Changing a nanobody against PhnP

The target was the phosphonate metabolism protein PhnP from Pseudomonadota: MTTFTFLGTGSSSQVPVYNCDCPACQRARSDESWVRRPCSAMLENTHGKWLIDSGLMDLTTRFAPHELKGILQTHYHADHAQGLLHLRWGVGLKIPVYGPIDEVGFADLYKNSGILDFQPGFSPFDTQRFPDFSVMAIPLQHSKPTVGYLISTFAGENLAYLTDTCGLADDVMQFLSALPLKYAIVDCSYPPATQPRNHNDLTQALAILAQLSPEQGFLTHIDHRVDAYLMEYPEALPPDVYLAKDGMQLVL

The starting nanobody, numbered sequentially along its chain, was: EVQLVESGGGLVQPGGSLRLSCAASGFTISKYYMAWFRQAPGKEREFVAESPKPDITSYGASVVGRFTMSRDDSKNTVYLQMNSLRAEDTAVYYCAARGQTNHFPDYPYWGQGTLVTVSS

All structures here were computed rather than measured, as was every verdict on whether a change strengthened binding, weakened it or left it alone.

The first round changed Ser58 to Ala in the nanobody's CDR2 loop, and the variant scored far below the starting design, which remained the baseline. Alanine rested against the target's Met248 just as serine had, although the nanobody's Ile56 lost its own contact with that methionine. So small a difference did not readily explain so large a drop.

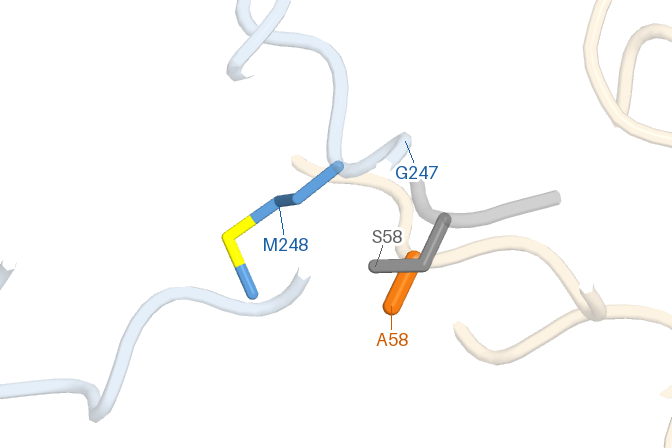
Ser58 to Ala beside the target's Gly247 and Met248, with the old side chain in gray, the new one in orange and target residues in blue. Only one of the repeated predictions is pictured each time, with dashes for its possible hydrogen bonds; some don't hold up in repeat predictions, and the text doesn't count them.

Round two paired Tyr33 to Asp in CDR1 with Asp55 to Val in CDR2, and was predicted to diminish binding sharply. Tyr33 had grazed the target's Tyr242, whereas aspartate found no steady partner. Valine kept the packing and the backbone hydrogen bond with the target's Val251 but, being uncharged, gave up the salt bridge to Lys182. Either loss could have mattered, and both changes were dropped.

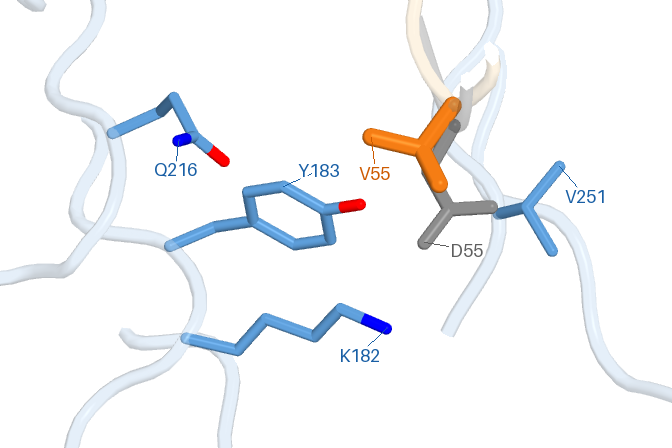
Asp55 to Val near the target's Lys182, Tyr183, Gln216 and Val251.

Next came Glu50 to Ile and Ser58 to Thr, both in CDR2, giving what was expected to be a much weaker binder. Glu50 had lain at the edge of contact with the target's Lys245, and Ser58 against its Met248. The variant could not be placed on the target with confidence, so any blame on the lost charge or the added branching was conjecture.

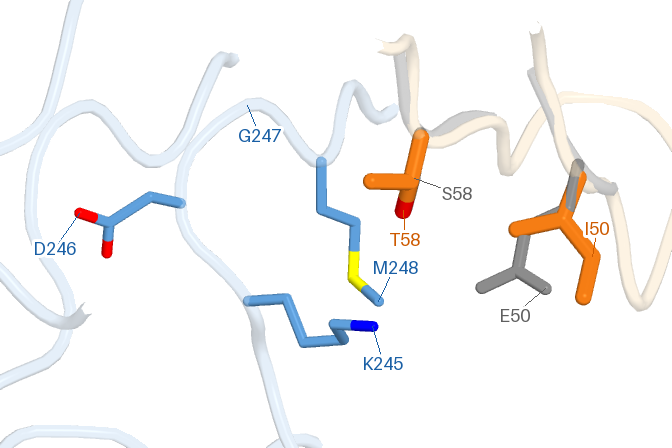
Ser58 to Thr and Glu50 to Ile beside the target's Lys245, Asp246, Gly247 and Met248.

Round four combined Ile56 to Leu and Ser58 to Phe with two CDR3 changes, Asn102 to Trp and Pro105 to Leu. It was far inferior by the score, again with no trustworthy model of the complex. Ile56 had nestled among the target's Gln216, Phe218, Tyr242, Met248 and Leu250, while the two CDR3 residues had only skimmed the surface. Reshaping that fit while adding two large rings may have caused crowding.

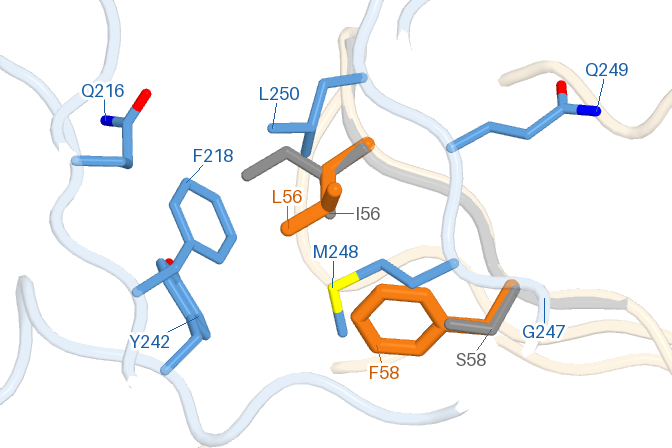
Ile56 to Leu and Ser58 to Phe, with the variant laid onto the earlier design's pose near the target's Phe218, Tyr242, Met248 and Leu250.

Asn102 to Asp and His103 to Arg, tried together in round five, scored about level with the baseline. Position 102 went from faint contacts to no steady ones. His103 had hydrogen bonded with the target's Arg27 and Pro234 and leaned on Leu230 and Pro234. Arginine still touched Pro234 but bonded to the backbone of Met231 and Glu232, apparently a fair trade. The starting design stayed the baseline.

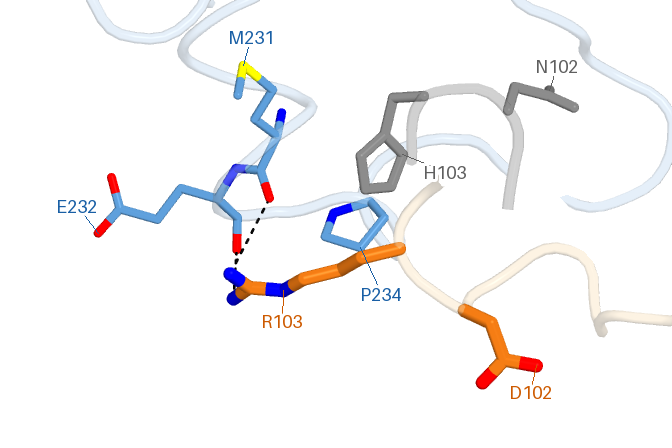
His103 to Arg and Asn102 to Asp near the target's Met231, Glu232 and Pro234, with the old binder laid onto the new pose.

In round six, Ile56 to Val was expected to hurt, and was not kept. One carbon shorter, valine still met the target's Phe218, Met248 and Leu250 but no longer reached Gln216 or Tyr242. The nanobody's Lys53 picked up Gln216, while its His103 stopped packing against Pro234. The mostly hydrophobic patch on the target's strands seemed better filled by isoleucine.

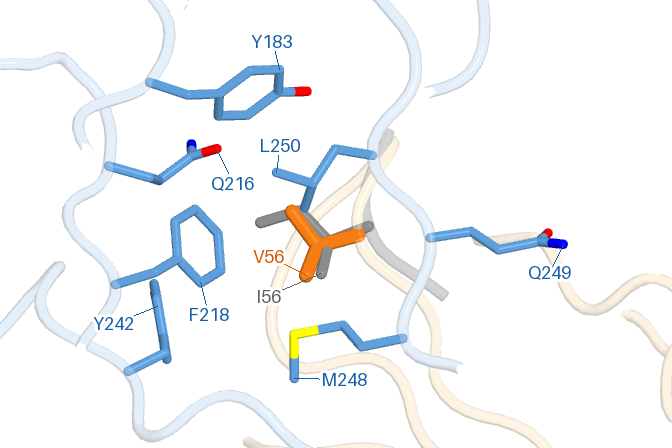
Ile56 to Val among the target's Gln216, Phe218, Tyr242, Met248 and Leu250.

Round seven joined His103 to Arg with Pro105 to Asp, and the pair was predicted to boost binding. Arg103 replaced the histidine's contacts with a hydrogen bond to the backbone of the target's Met231. Pro105 had brushed the target's Trp34, whereas aspartate brought a negative charge just within reach of Arg27. Between them, the nanobody's Phe104 settled against the target's Pro234 and Leu243. Neither change had been tested alone, and both entered the new baseline.

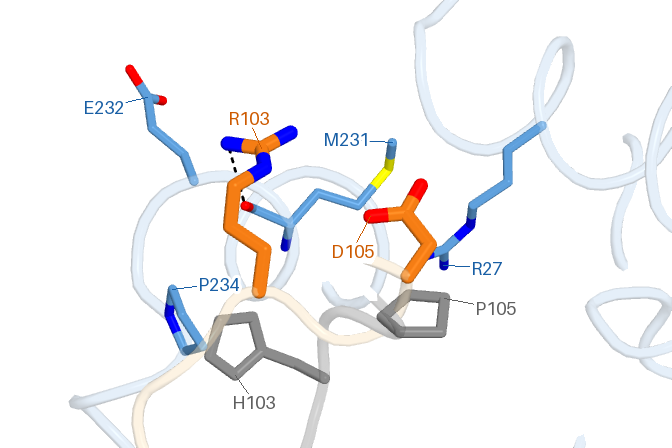
His103 to Arg and Pro105 to Asp near the target's Arg27, Met231, Glu232 and Pro234, with the old binder laid onto the new pose.

Ser58 to Ala returned in round eight, and this time it was expected neither to help nor to hurt. Contact with the target's Met248 persisted, and the nanobody's Gln100 gained a hydrogen bond to the backbone of the target's Pro238. Serine was retained. The contrast with round one suggested that the cost of a change could depend on the rest of the nanobody.

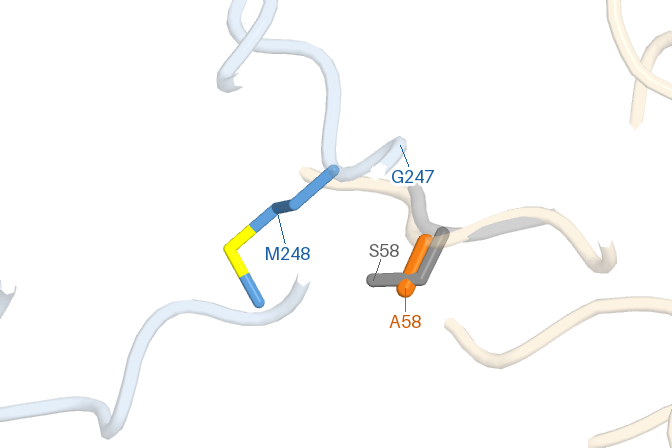
Ser58 to Ala next to the target's Gly247 and Met248.

Round nine made four changes, Ile56 to Val, Ser58 to Asn, Asn102 to Leu and Asp105 to Glu, and scored far below the baseline. Asn58 added contact with the target's Lys245 and a hydrogen bond to the Met248 backbone, but Val56 held only Phe218 and Leu250. Leu102 remained peripheral. Glu105 bonded to the target's Trp34 yet came close to Asp31, a likely source of repulsion. The nanobody's Arg103 and Phe104 also lost the contacts made in round seven, so the new bonds came with scattered losses.

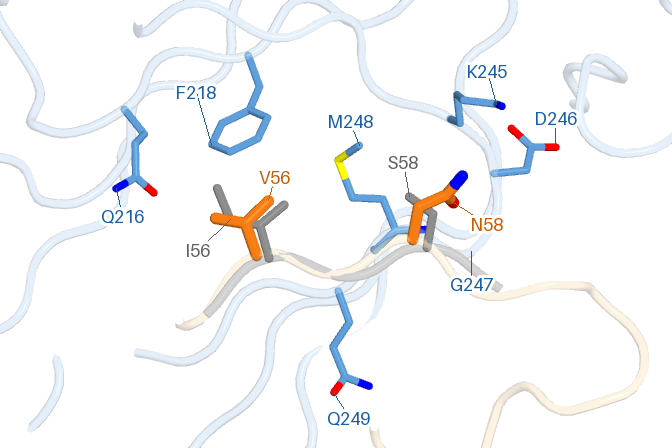
Ile56 to Val and Ser58 to Asn near the target's Gln216, Phe218, Lys245 and Met248.

With Phe104 to Ala alone, round ten produced what was expected to be a stronger binder. The ring had touched the target's Trp34, Pro234 and Leu243, and alanine kept only Trp34. Other residues gained, however: the nanobody's Glu50 formed a salt bridge with the target's Lys245, Arg103 packed against Met231, and Asp105 against Arg27. Removing bulk probably let these residues seat more closely. Ala104 joined the baseline.

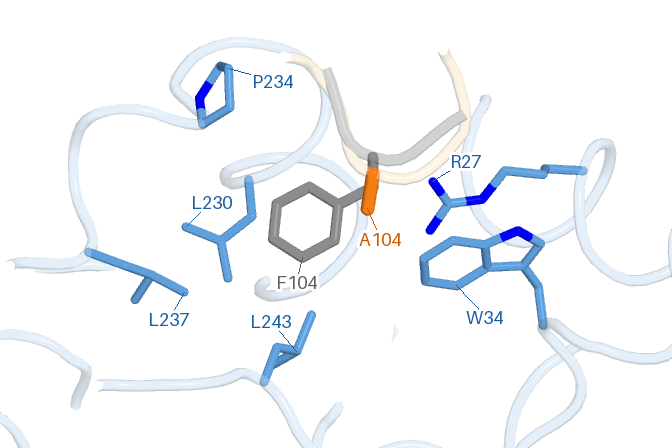
Phe104 to Ala among the target's Arg27, Trp34, Pro234 and Leu243.

Round eleven tried Asp55 to Gly, Thr101 to Ser, Ala104 to Phe and Asp105 to Pro, a set that was inferior by the score. Glycine kept only the backbone bond to the target's Val251, and none of the three new CDR3 residues held a steady contact. Gone were the nanobody's salt bridges from Asp55 to Lys182, Glu50 to Lys245 and Asp105 to Arg27. A few new packing contacts elsewhere apparently did not compensate.

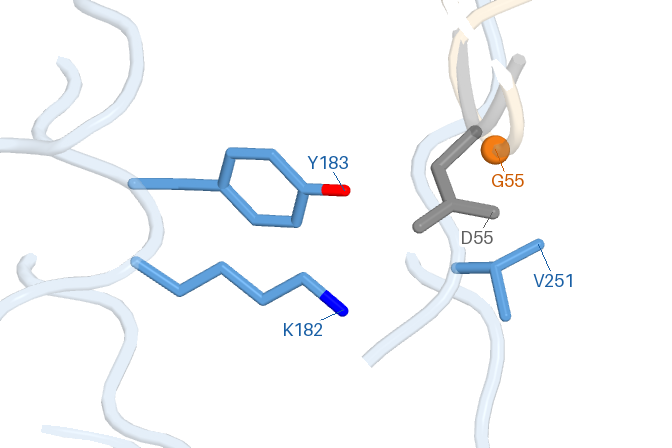
Asp55 to Gly beside the target's Lys182, Tyr183 and Val251.

In round twelve, Asp55 to Val, Tyr59 to Trp, Arg103 to Phe and Asp105 to Tyr were together expected to hurt badly. The old residues had engaged the target's Lys182 and Val251, Gln249, Met231, and Arg27 and Trp34, respectively. Trading three charges for hydrophobic or aromatic groups plausibly suited those polar contacts poorly, but the variant's position on the target was too uncertain to tell.

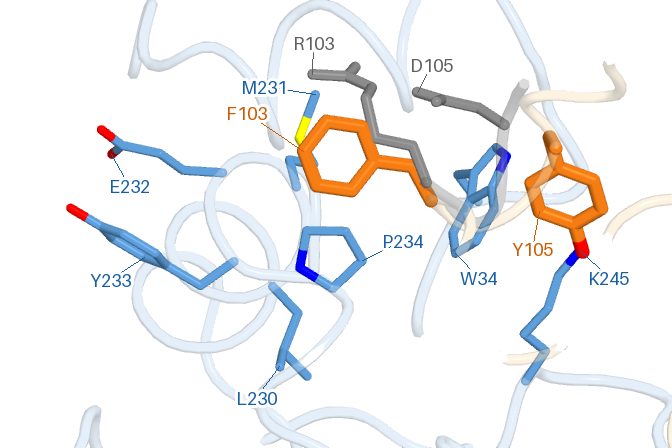
Asp105 to Tyr and Arg103 to Phe, with the variant laid onto the earlier design's pose near the target's Trp34, Met231 and Pro234.

Round thirteen brought Asp55 to Thr, Gln100 to Ala, Asn102 to Val and Asp106 to Glu, and it scored above the baseline. Threonine preserved both interactions with the target's Val251 and exchanged the Lys182 salt bridge for a hydrogen bond to Tyr183, something its hydroxyl allowed. The three CDR3 positions made little or no contact before or after. The nanobody's Lys53 gained packing on the target's Gln216, while Arg103 lost its hydrogen bond to Met231. Thr55 was the most visible difference but was not isolated, and all four changes were carried forward.

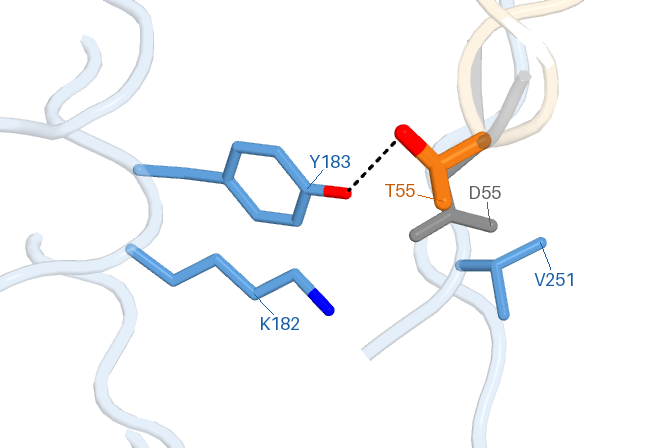
Asp55 to Thr beside the target's Lys182, Tyr183 and Val251.

Glu50 to Asp, Val102 to Trp, Ala104 to Phe and Asp105 to Arg made up round fourteen, which was predicted to diminish binding greatly. The shorter Asp50 no longer reached the target's Lys245, Trp102 found no steady partner, and Phe104 touched only Trp34, as alanine had. Reversing the charge at 105 removed the salt bridge to the target's Arg27 and left the arginine merely grazing Met231. Losing both ion pairs probably contributed, and the set was discarded.

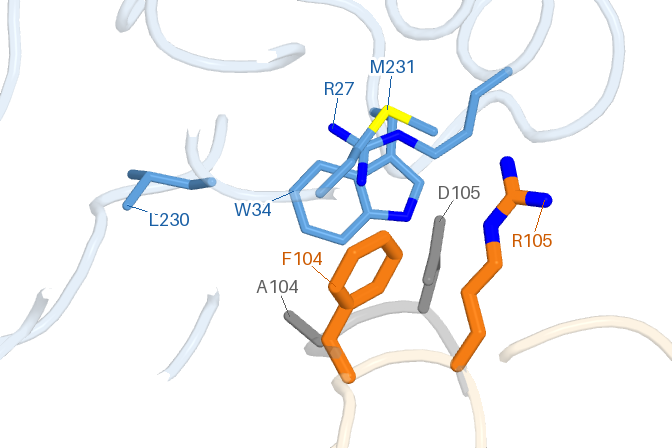
Asp105 to Arg and Ala104 to Phe near the target's Arg27, Trp34, Leu230 and Met231.

Round fifteen tested Ala104 to Phe by itself, and the result was expected to be a far weaker binder. The ring regained the target's Pro234 and Leu243, but the nanobody's Arg103 came off Met231, and Asp105 lost both its salt bridge to Arg27 and its packing on Trp34. This mirrored round ten and supported the idea that a large residue here gained contacts at its neighbors' expense.

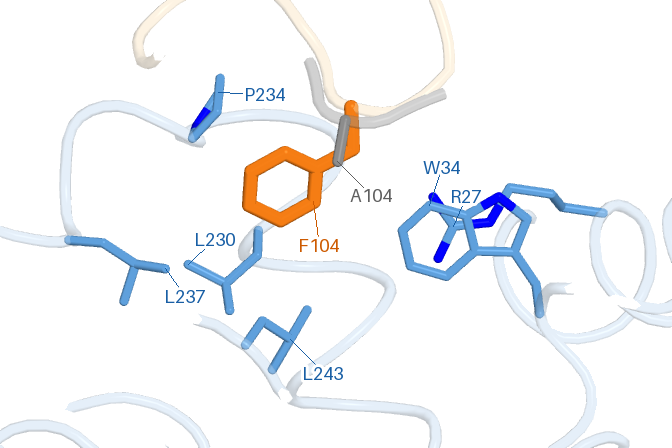
Ala104 to Phe among the target's Arg27, Trp34, Pro234 and Leu243.

Ser58 to Glu, in round sixteen, was far inferior by the score. Glutamate kept the contact with the target's Met248 and formed a salt bridge with Lys245, but the nanobody's Glu50 lost its bridge to that same lysine. The change thus moved an ion pair rather than adding one, and two nearby acids may have repelled each other. Serine stayed.

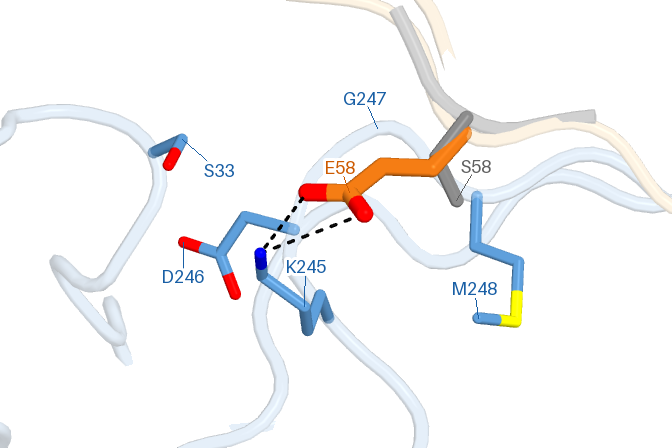
Ser58 to Glu near the target's Lys245, Asp246, Gly247 and Met248.

Round seventeen combined Thr55 to Gly, Thr57 to Ile, Ser58 to Ala and Ala104 to Ser, and scored far below the baseline. Glycine lost the hydrogen bond to the target's Tyr183 and the packing on Val251, keeping just the backbone bond. The other three maintained their contacts with the target's Gln249, Met248 and Trp34. Elsewhere, the nanobody's Tyr59 lost its backbone bond to Gly247, and Arg103 and Asp105 lost packing on Met231 and Arg27. Both loops seemed to loosen, though no single change could be blamed.

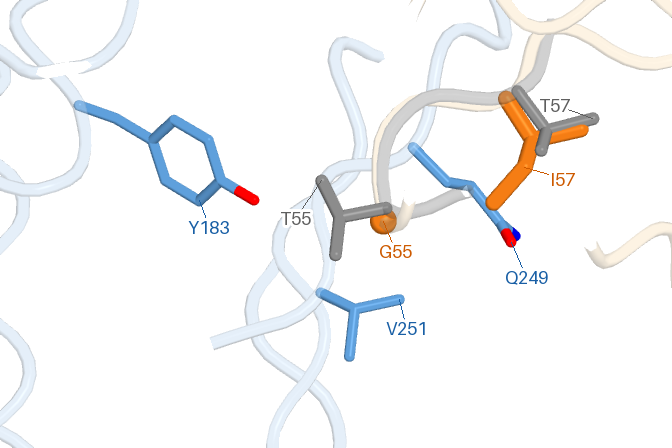
Thr55 to Gly and Thr57 to Ile beside the target's Tyr183, Gln249 and Val251.

The best design overall was therefore the one from round thirteen, which had a confidently modelled interface and was expected to be a much stronger binder than the start. It carried Asp55 to Thr, Gln100 to Ala, Asn102 to Val, His103 to Arg, Phe104 to Ala, Pro105 to Asp and Asp106 to Glu.

Its sequence was: EVQLVESGGGLVQPGGSLRLSCAASGFTISKYYMAWFRQAPGKEREFVAESPKPTITSYGASVVGRFTMSRDDSKNTVYLQMNSLRAEDTAVYYCAARGATVRADEYPYWGQGTLVTVSS

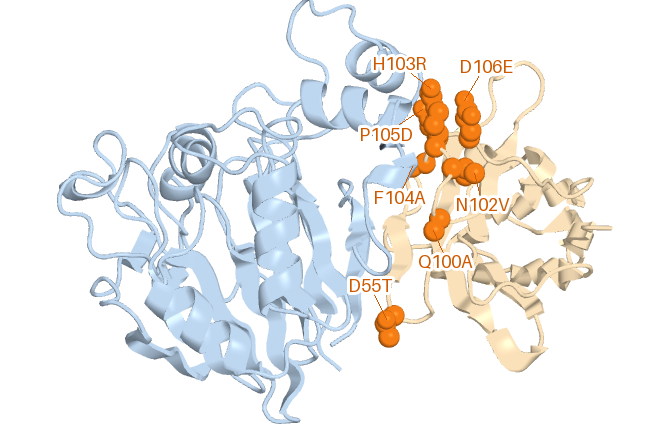
The whole final complex, with the target in pale blue, the nanobody in pale orange and the side chains that differ from the start as orange spheres.

Against PhnP, the predictions favored a CDR2 lying along the target's last strand, with backbone hydrogen bonds from nanobody positions 55, 57 and 59 to Val251, Gln249 and Gly247. They favored isoleucine at 56 to cover the target's Phe218, Tyr242, Met248 and Leu250, and a small serine at 58. Position 55 did best with a short polar side chain, threonine or aspartate. Around this core, the nanobody's Glu50 and Lys53 paired with the target's Lys245 and Asp240, while Tyr33 and Pro52 rested on Tyr242.

In CDR3, the predictions favored Arg103 against the target's Met231, a small alanine at 104 beside Trp34, and aspartate at 105 to pair with Arg27. The clearest things to avoid, each tested alone, were a bulky ring at 104, a shorter side chain at 56 and an acid at 58 competing for the target's Lys245. Replacing Glu50 or Asp105 also fared poorly, though only in combinations. On this target, a new contact tended to be worthwhile only when the surrounding ones survived it.